# Mutating a nanobody against a PqqA binding protein

The target, a PqqA binding protein from Pseudomonadaceae: MSGLTGTPDMTTLTSHHVPMIRRGFRLQFEPAQGCHVLLYPEGMIKLNDSAGEILQQVDGKRSVAEIIDNLHQRFPDVPGIDEDILAFIEVAHAQFWIELR

The starting binder, a nanobody (VHH): QVQLQESGGGLVQAGGSLRLSCAASGFSVGFNSMGWYRQAPGKEREFVAWIYFRGGTNYADSVKGRFTISRDNAKNTVYLQMNSLKPEDTAVYYCARDSPFVISGDYYWGQGTQVTVSS

Folding the sequences together gives this model.
Amino acid sequence: MSGLTGTPDMTTLTSHHVPMIRRGFRLQFEPAQGCHVLLYPEGMIKLNDSAGEILQQVDGKRSVAEIIDNLHQRFPDVPGIDEDILAFIEVAHAQFWIELR
Amino acid sequence: QVQLQESGGGLVQAGGSLRLSCAASGFSVGFNSMGWYRQAPGKEREFVAWIYFRGGTNYADSVKGRFTISRDNAKNTVYLQMNSLKPEDTAVYYCARDSPFVISGDYYWGQGTQVTVSS
């Protein structure tokens, strides 16, 4: 009976998922503001630096595990970085900026 | 859940020093831009110091050379070392973290810690 009552099924994020930026959004660096933005036809979303770093890794080919490994190498002095990455991916998925395959 | 808890405030004589701590949970201080603001009675909250995600720092002119912001990633804590304190530094000091969605949110704020500098 689950799934028939109008409660949406939320994909549980795993390290094997491969995130991809959804059609209609484009990641771009905005030089005037010194930050990345996520562009869409009716506007843009400004991203803080950590969100920009994570979304630069999102290419529809890297798994979450590979994204974590890459960012861990770039920021080796941040012991809890995987929790930050997972938290952001869950938010981005819930906002429909990305999809999970 | 994101939480910020300031500590280390108190009463100190002019010329003295204090170190404020901001213990963070629910995120990594080394992967987020963070800083300190302060608010004196009857005044607006004002910028004090900032440590950018990549490690650069910035200070209000009124505190340059006296205050130093730093962080300890292993303890997940941001610090404000305050030296050569003046009565004008009396305020509630707030720890702040950058929001991931600039369009949709404010900073995350701590509860504040009182600093009182007597002459």

The site spans helices, strands and loops. In one part, the target's S50, I54, F75 and I81 form a largely hydrophobic patch bordered by acidic D49, E53 and D84. The nanobody meets it with the loops CDR1 and CDR2. Its CDR3 loop lies along the other part, which includes the target's I45, N48, V91 and W97.

All structures and binding outcomes here are computer predictions, not measurements. Residues are numbered sequentially along each chain, without an antibody numbering scheme. Each mutant is made from and compared with the reference, meaning the best design so far, and a mutation is carried forward only if it improves on that design.

## S99→I

Carrying S99→I, the binder is predicted to attach about as firmly as the starting design, which stays the reference. This CDR3 residue hydrogen-bonds to the target's N48 through its backbone. Isoleucine does so just as serine does, which may explain why the swap matters little.

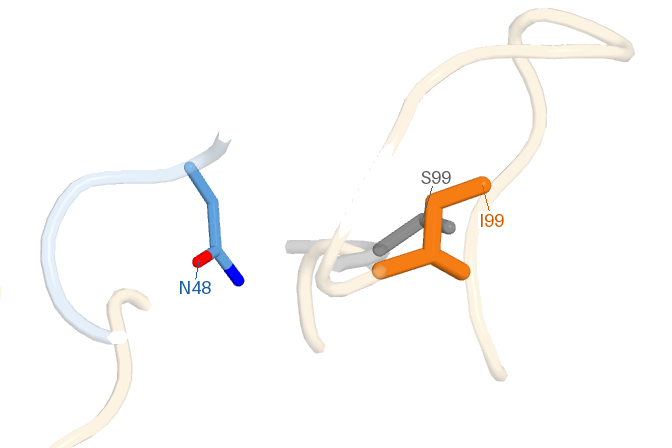
S99→I beside the target's N48, with the old side chain gray, the new one orange and target residues blue. Each close-up shows one of several predicted models, with close polar atoms joined by dashes; some don't hold up in repeat predictions, and the text doesn't count them.

## F31→N

If F31→N is introduced, predicted binding suffers badly. In CDR1, F31 rests against the target's S50, I54, F75, I81 and D84. Small, polar asparagine is probably a poor substitute on this greasy surface, and the mutant cannot be placed reliably on the target.

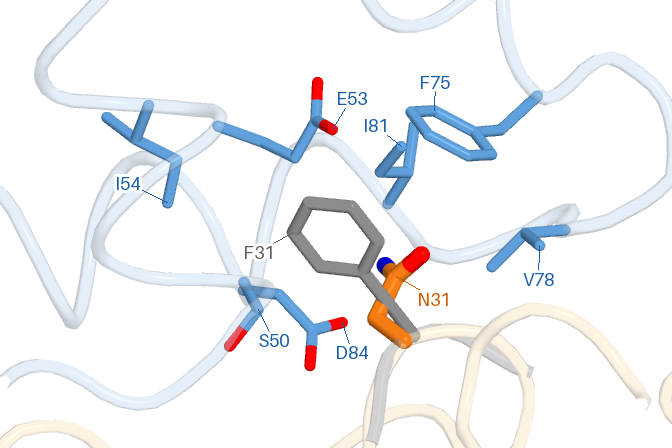
F31→N, laid onto the reference pose, among target residues including I54, F75 and I81.

## R54→W

With R54→W, modelled engagement of the target is reduced. The CDR2 arginine forms a salt bridge with the target's E53, despite sitting near its positively charged R74. Tryptophan leans on the target's D49 instead. It removes the like-charge pairing, but losing the salt bridge seems to cost more.

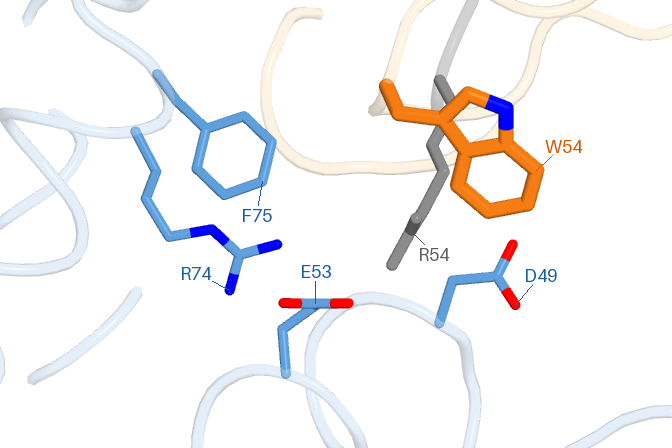
R54→W with the target's D49, E53, R74 and F75.

## D98→T

D98→T is expected to lower affinity. In CDR3, aspartate only grazes the target's N48, whereas threonine hydrogen-bonds to it. The binder's F53 also loses contact with the target's S50, but that happens harmlessly with S99→I, so the contacts do not explain the decline.

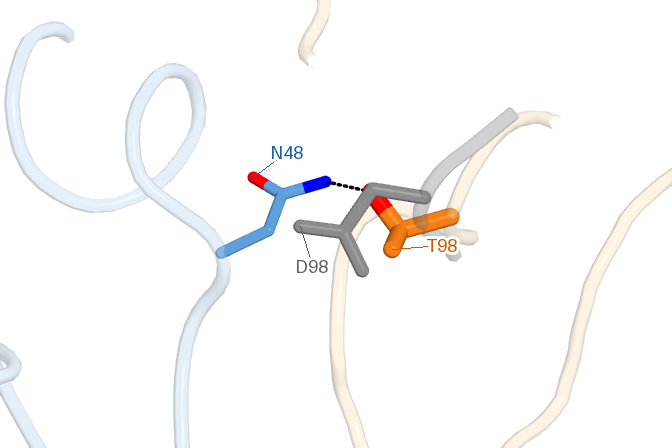
D98→T beside the target's N48.

## F101→Y

F101→Y seems to help predicted binding, and this mutant becomes the reference. Phenylalanine at this CDR3 position lies against the target's V91 and W97. Tyrosine lies against F88 and V91 and makes a backbone-to-backbone hydrogen bond with N48.

Its neighbours settle in too: binder V102 meets target I45, while binder I103 reaches target C35 and pairs with the backbone of K46. This closer fit of CDR3 appears to outweigh hydrogen bonds lost in CDR1, from S28 to the target's G80 and from N32 to its D84.

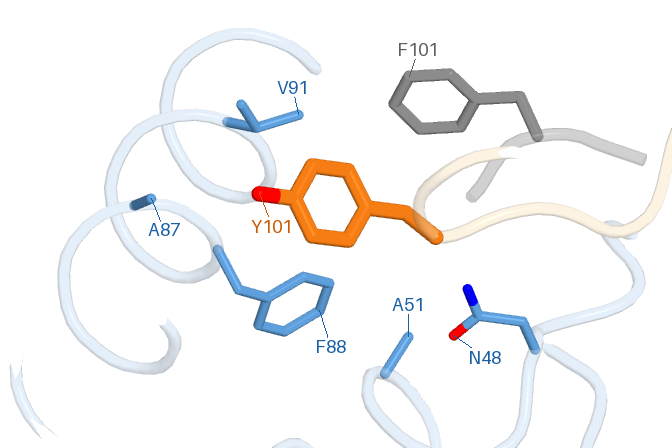
F101→Y, with the earlier binder laid onto the mutant's pose, near target residues including N48, F88 and V91.

## G30→E

With G30→E in place, the binder is predicted to fall far short of the reference, and no dependable binding arrangement emerges. This CDR1 glycine just brushes the target's V78. Glutamate may lack room there, be repelled by the target's nearby D77, or disturb a backbone shape that needs glycine.

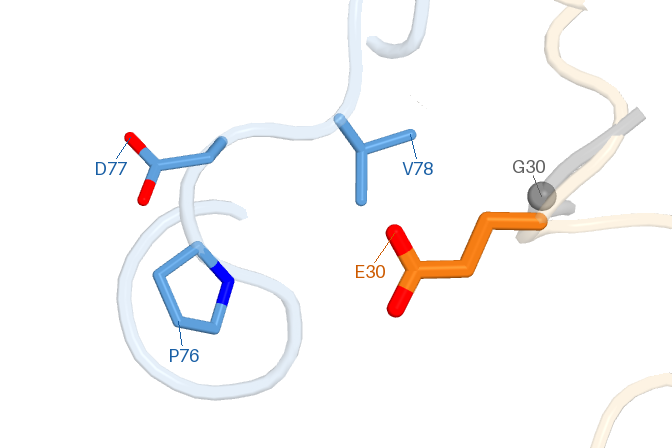
G30→E beside the target's P76, D77 and V78.

## Y101→H

Carrying Y101→H, the binder is expected to hold the target less firmly. Histidine touches the target's W97 but gives up tyrosine's packing against F88 and V91 and its backbone bond with N48. Binder V102 also loses its packing. The CDR1 hydrogen bonds from S28 and N32 return without making up the difference, suggesting that the seating of CDR3 matters more.

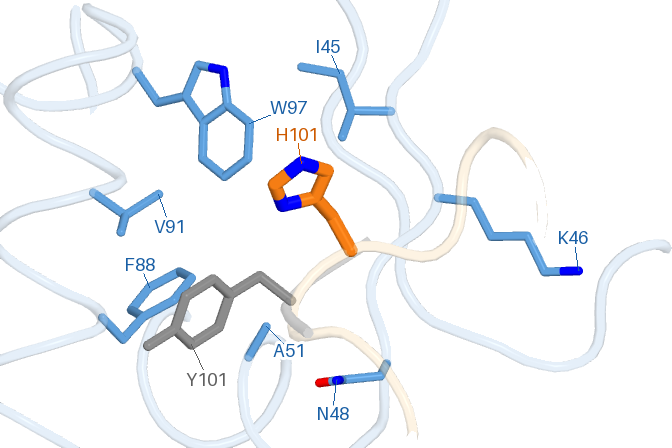
Y101→H among target residues including N48, F88, V91 and W97.

## I103→D

If I103→D is introduced, the prediction is for little change, so isoleucine stays. In CDR3, I103 lies along the target's C35, K46, L47 and N48. Aspartate keeps only the packing and backbone hydrogen bond with K46, but adds a salt bridge to that lysine. The charge pair plausibly pays for the lost packing.

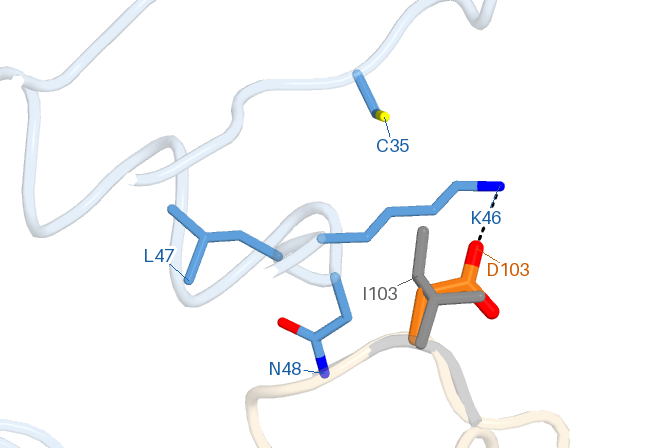
I103→D with the target's C35, K46, L47 and N48.

## P100→T

Computed engagement with P100→T is comparable to the reference, and the mutation is not kept. The CDR3 proline only skims the target's N48, and threonine has no lasting contact. Binder S99 loses its hydrogen bond to target N48 while binder N32 regains its bond to target D84, perhaps an even trade.

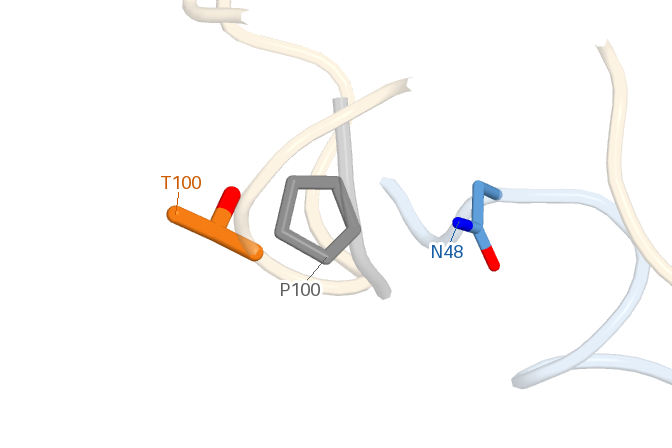
P100→T near the target's N48.

## F31→T

F31→T is expected to lower affinity sharply, leaving the binder without a convincing position on the target. Threonine's short, partly polar side chain probably cannot span the target's I54, F75 and I81 as the phenyl ring does.

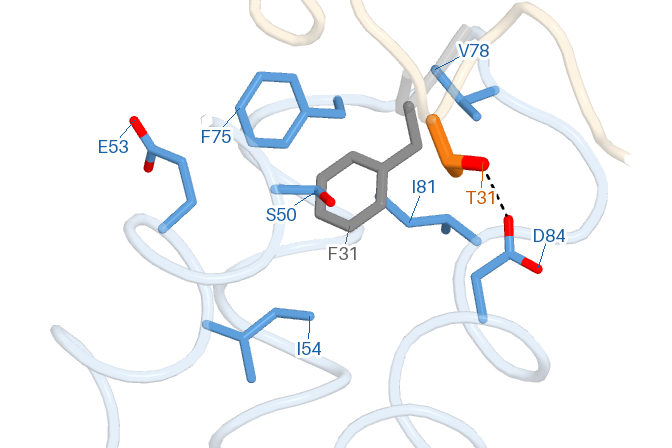
F31→T among target residues including S50, I54, F75 and I81.

## F31→L

F31→L seems to hurt predicted binding severely. Leucine is hydrophobic, yet the mutant again has no trustworthy placement. Greasiness alone is apparently not enough: the patch around the target's I54 and F75 may need the reach and flat face of an aromatic ring.

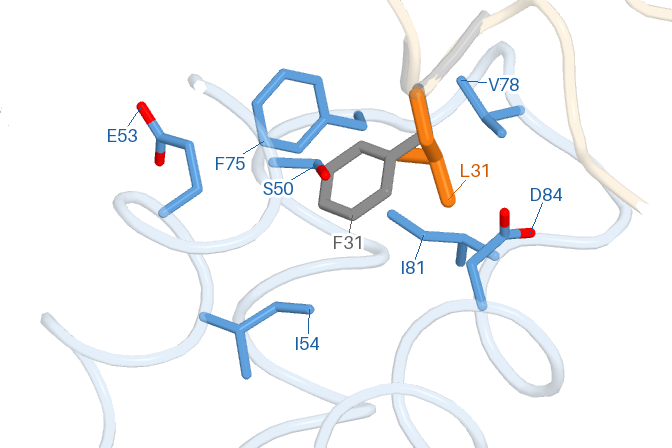
F31→L, laid onto the reference pose, with target residues including I54, F75 and I81.

## P100→D

With P100→D in place, the binder outperforms the reference in the prediction and replaces it, now carrying both Y101 and D100. Like proline, aspartate makes only glancing contact with the target's N48, so the contacts offer no explanation. An effect on the loop's shape or charge is possible.

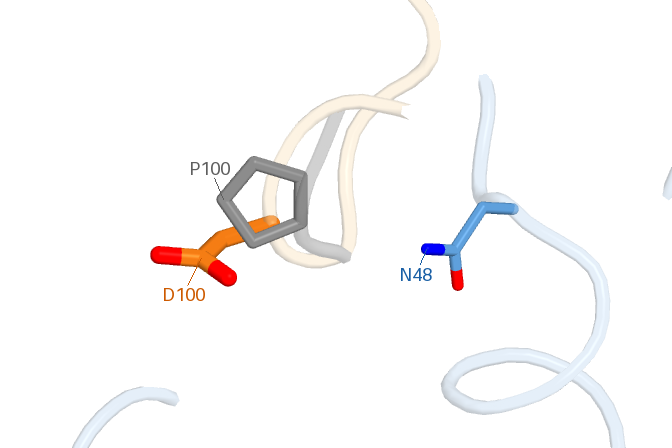
P100→D near the target's N48.

## V102→F

Carrying V102→F, the binder is predicted to attach far less firmly. This CDR3 valine nestles against the target's I45 and W97. Phenylalanine leaves both for K46, where it packs and makes a backbone hydrogen bond. Meanwhile, binder Y101 loses its backbone bond to target N48 and its contact with A51, and binder I103 leaves target C35. The ring seems too bulky for valine's place and probably displaces the loop.

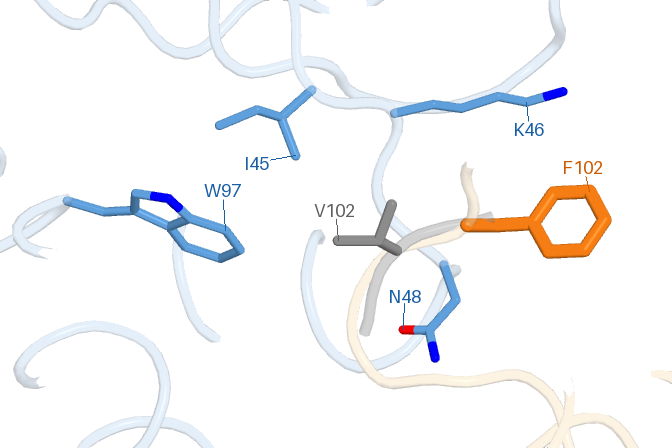
V102→F with the target's I45, K46, N48 and W97.

## I103→W

If I103→W is introduced, the computed verdict is a large impairment. Tryptophan keeps the contacts with the target's K46, L47 and N48 and adds a hydrogen bond to the L47 backbone, but loses C35. Aspartate also loses C35 and is tolerated, so that loss alone is an unlikely cause. Bulk may be the trouble, though the contacts do not show it.

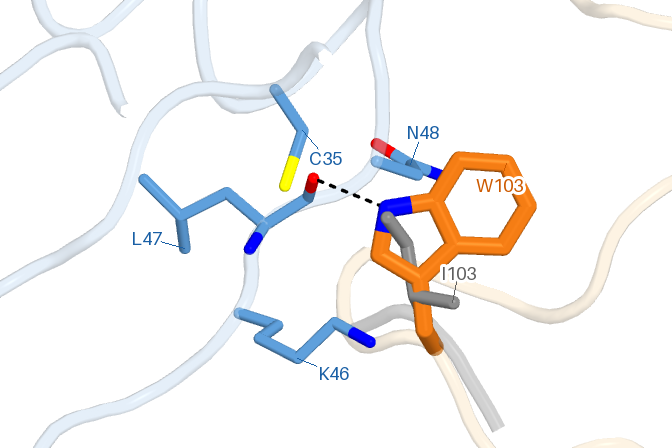
I103→W with the target's C35, K46, L47 and N48.

## D100→G

D100→G reduces modelled engagement relative to the reference. Glycine's backbone gains a hydrogen bond to the target's N48, while binder S99 loses its own and binder F53 leaves target S50. Each loss also appears in a neutral mutant, so neither is a clear cause. Glycine may loosen the loop, or simply remove whatever aspartate contributes.

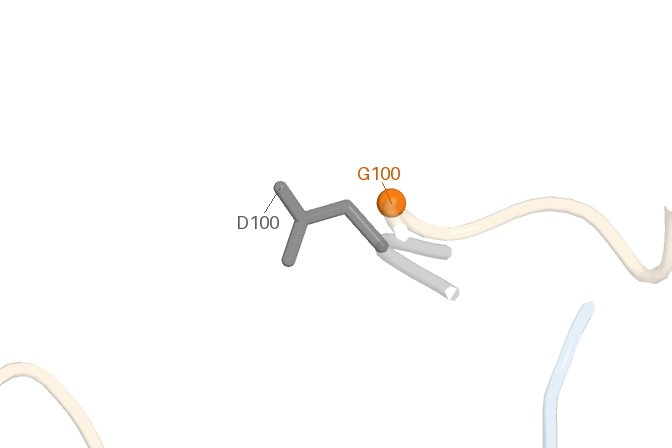
D100→G, with no target residue close enough to be drawn.

## F31→W

F31→W is expected to lower affinity, though less drastically than the smaller replacements do. Tryptophan retains phenylalanine's contacts and also reaches the target's L71. However, binder S28 loses its hydrogen bonds to target D84, and binder Y101 leaves target A51. The patch seems to accept a larger aromatic ring only at a cost elsewhere.

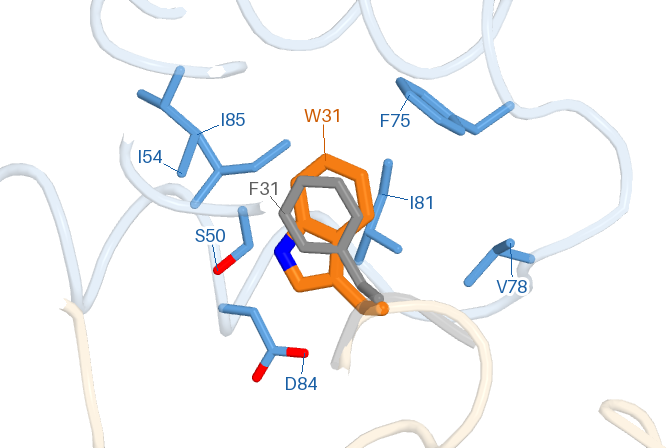
F31→W among target residues including I54, F75, I81 and D84.

## F53→L

F53→L seems to help modelled binding, and it joins Y101 and D100 in the reference. In CDR2, leucine keeps phenylalanine's contacts with the target's D49, S50 and F75 but lets go of its E53. Binder F31 now touches that glutamate, and the nanobody's framework residue N73 rests against target D77. The smaller side chain may let the surrounding surfaces draw closer.

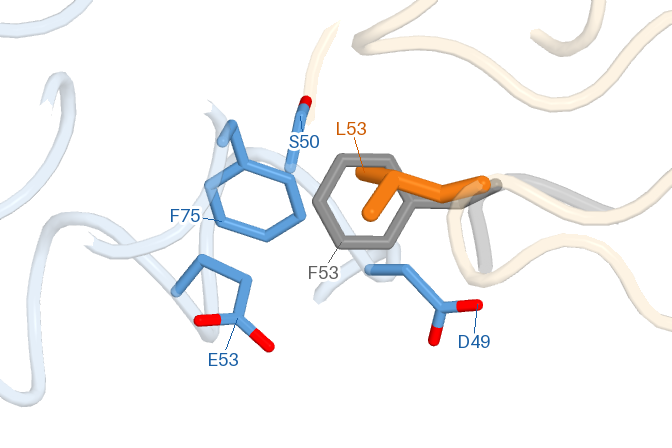
F53→L with the target's D49, S50, E53 and F75.

## F27→W

With F27→W in place, the binder is predicted to underperform the reference. Either ring makes only marginal contact with the target's D84, so the interface gives no clear reason. The larger side chain might disturb the packing of CDR1 itself.

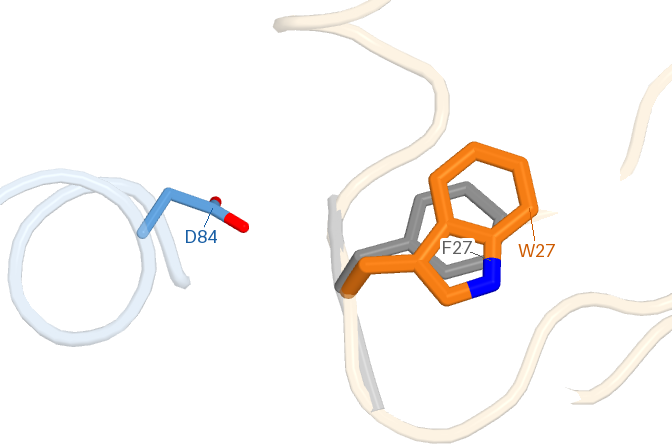
F27→W near the target's D84.

## L53→Y

Carrying L53→Y, the binder is expected to grip less firmly, so leucine stays. Tyrosine keeps the contacts with the target's D49 and F75, and both touches and hydrogen-bonds to its E53, but loses S50. Since phenylalanine also trails leucine, a compact side chain appears to suit this spot better than a ring, even one that adds a hydrogen bond.

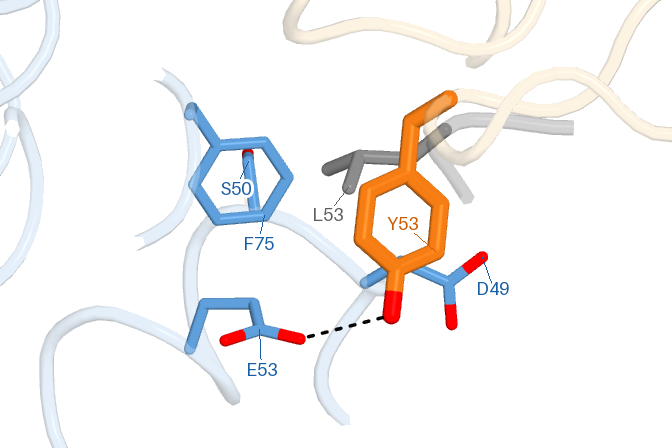
L53→Y with the target's D49, S50, E53 and F75.

## F53→L/P100→D/F101→Y

The best design overall carries F53→L/P100→D/F101→Y. It is predicted to bind far better than the starting design, and its interface is modelled with confidence.

Its sequence: QVQLQESGGGLVQAGGSLRLSCAASGFSVGFNSMGWYRQAPGKEREFVAWIYLRGGTNYADSVKGRFTISRDNAKNTVYLQMNSLKPEDTAVYYCARDSDYVISGDYYWGQGTQVTVSS

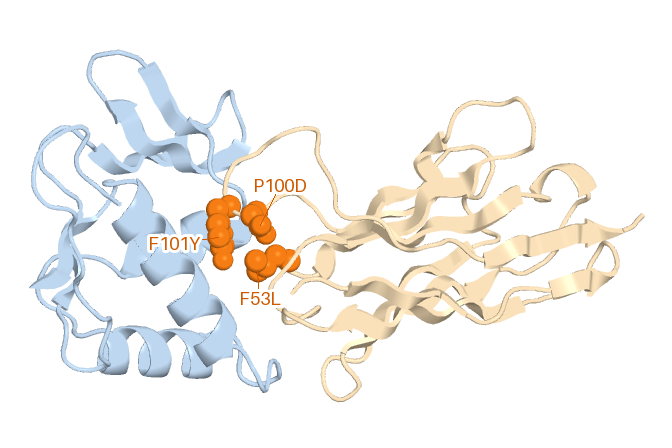
The whole complex, with the target pale blue, the binder pale orange and the side chains of F53→L/P100→D/F101→Y as orange spheres.

## What this target wants from a binder

The predictions favor phenylalanine at binder position 31, set against the target's I54, F75 and I81. Asparagine, threonine and leucine are very costly there, and tryptophan also falls short. Nearby, they favor keeping the binder's G30 and F27, with a compact leucine at 53 and an arginine at 54 that pairs with the target's E53.

In CDR3, they favor a loop whose backbone hydrogen-bonds to the target's K46 and N48. That fit goes with tyrosine at 101 against the target's F88 and V91, and a small valine at 102 against its I45 and W97. Position 103 accepts either isoleucine for packing or aspartate for a salt bridge to the target's K46. Aspartate is preferred at binder positions 98 and 100, for reasons the contacts leave open.

The main things to avoid, by these predictions, are removing the ring at binder position 31, putting glutamate at 30, and adding aromatic bulk at 27, 53, 54 and especially 102 or 103. An extra hydrogen bond is no guarantee of better predicted binding, and on this surface the size and shape of a side chain often seem to count for more.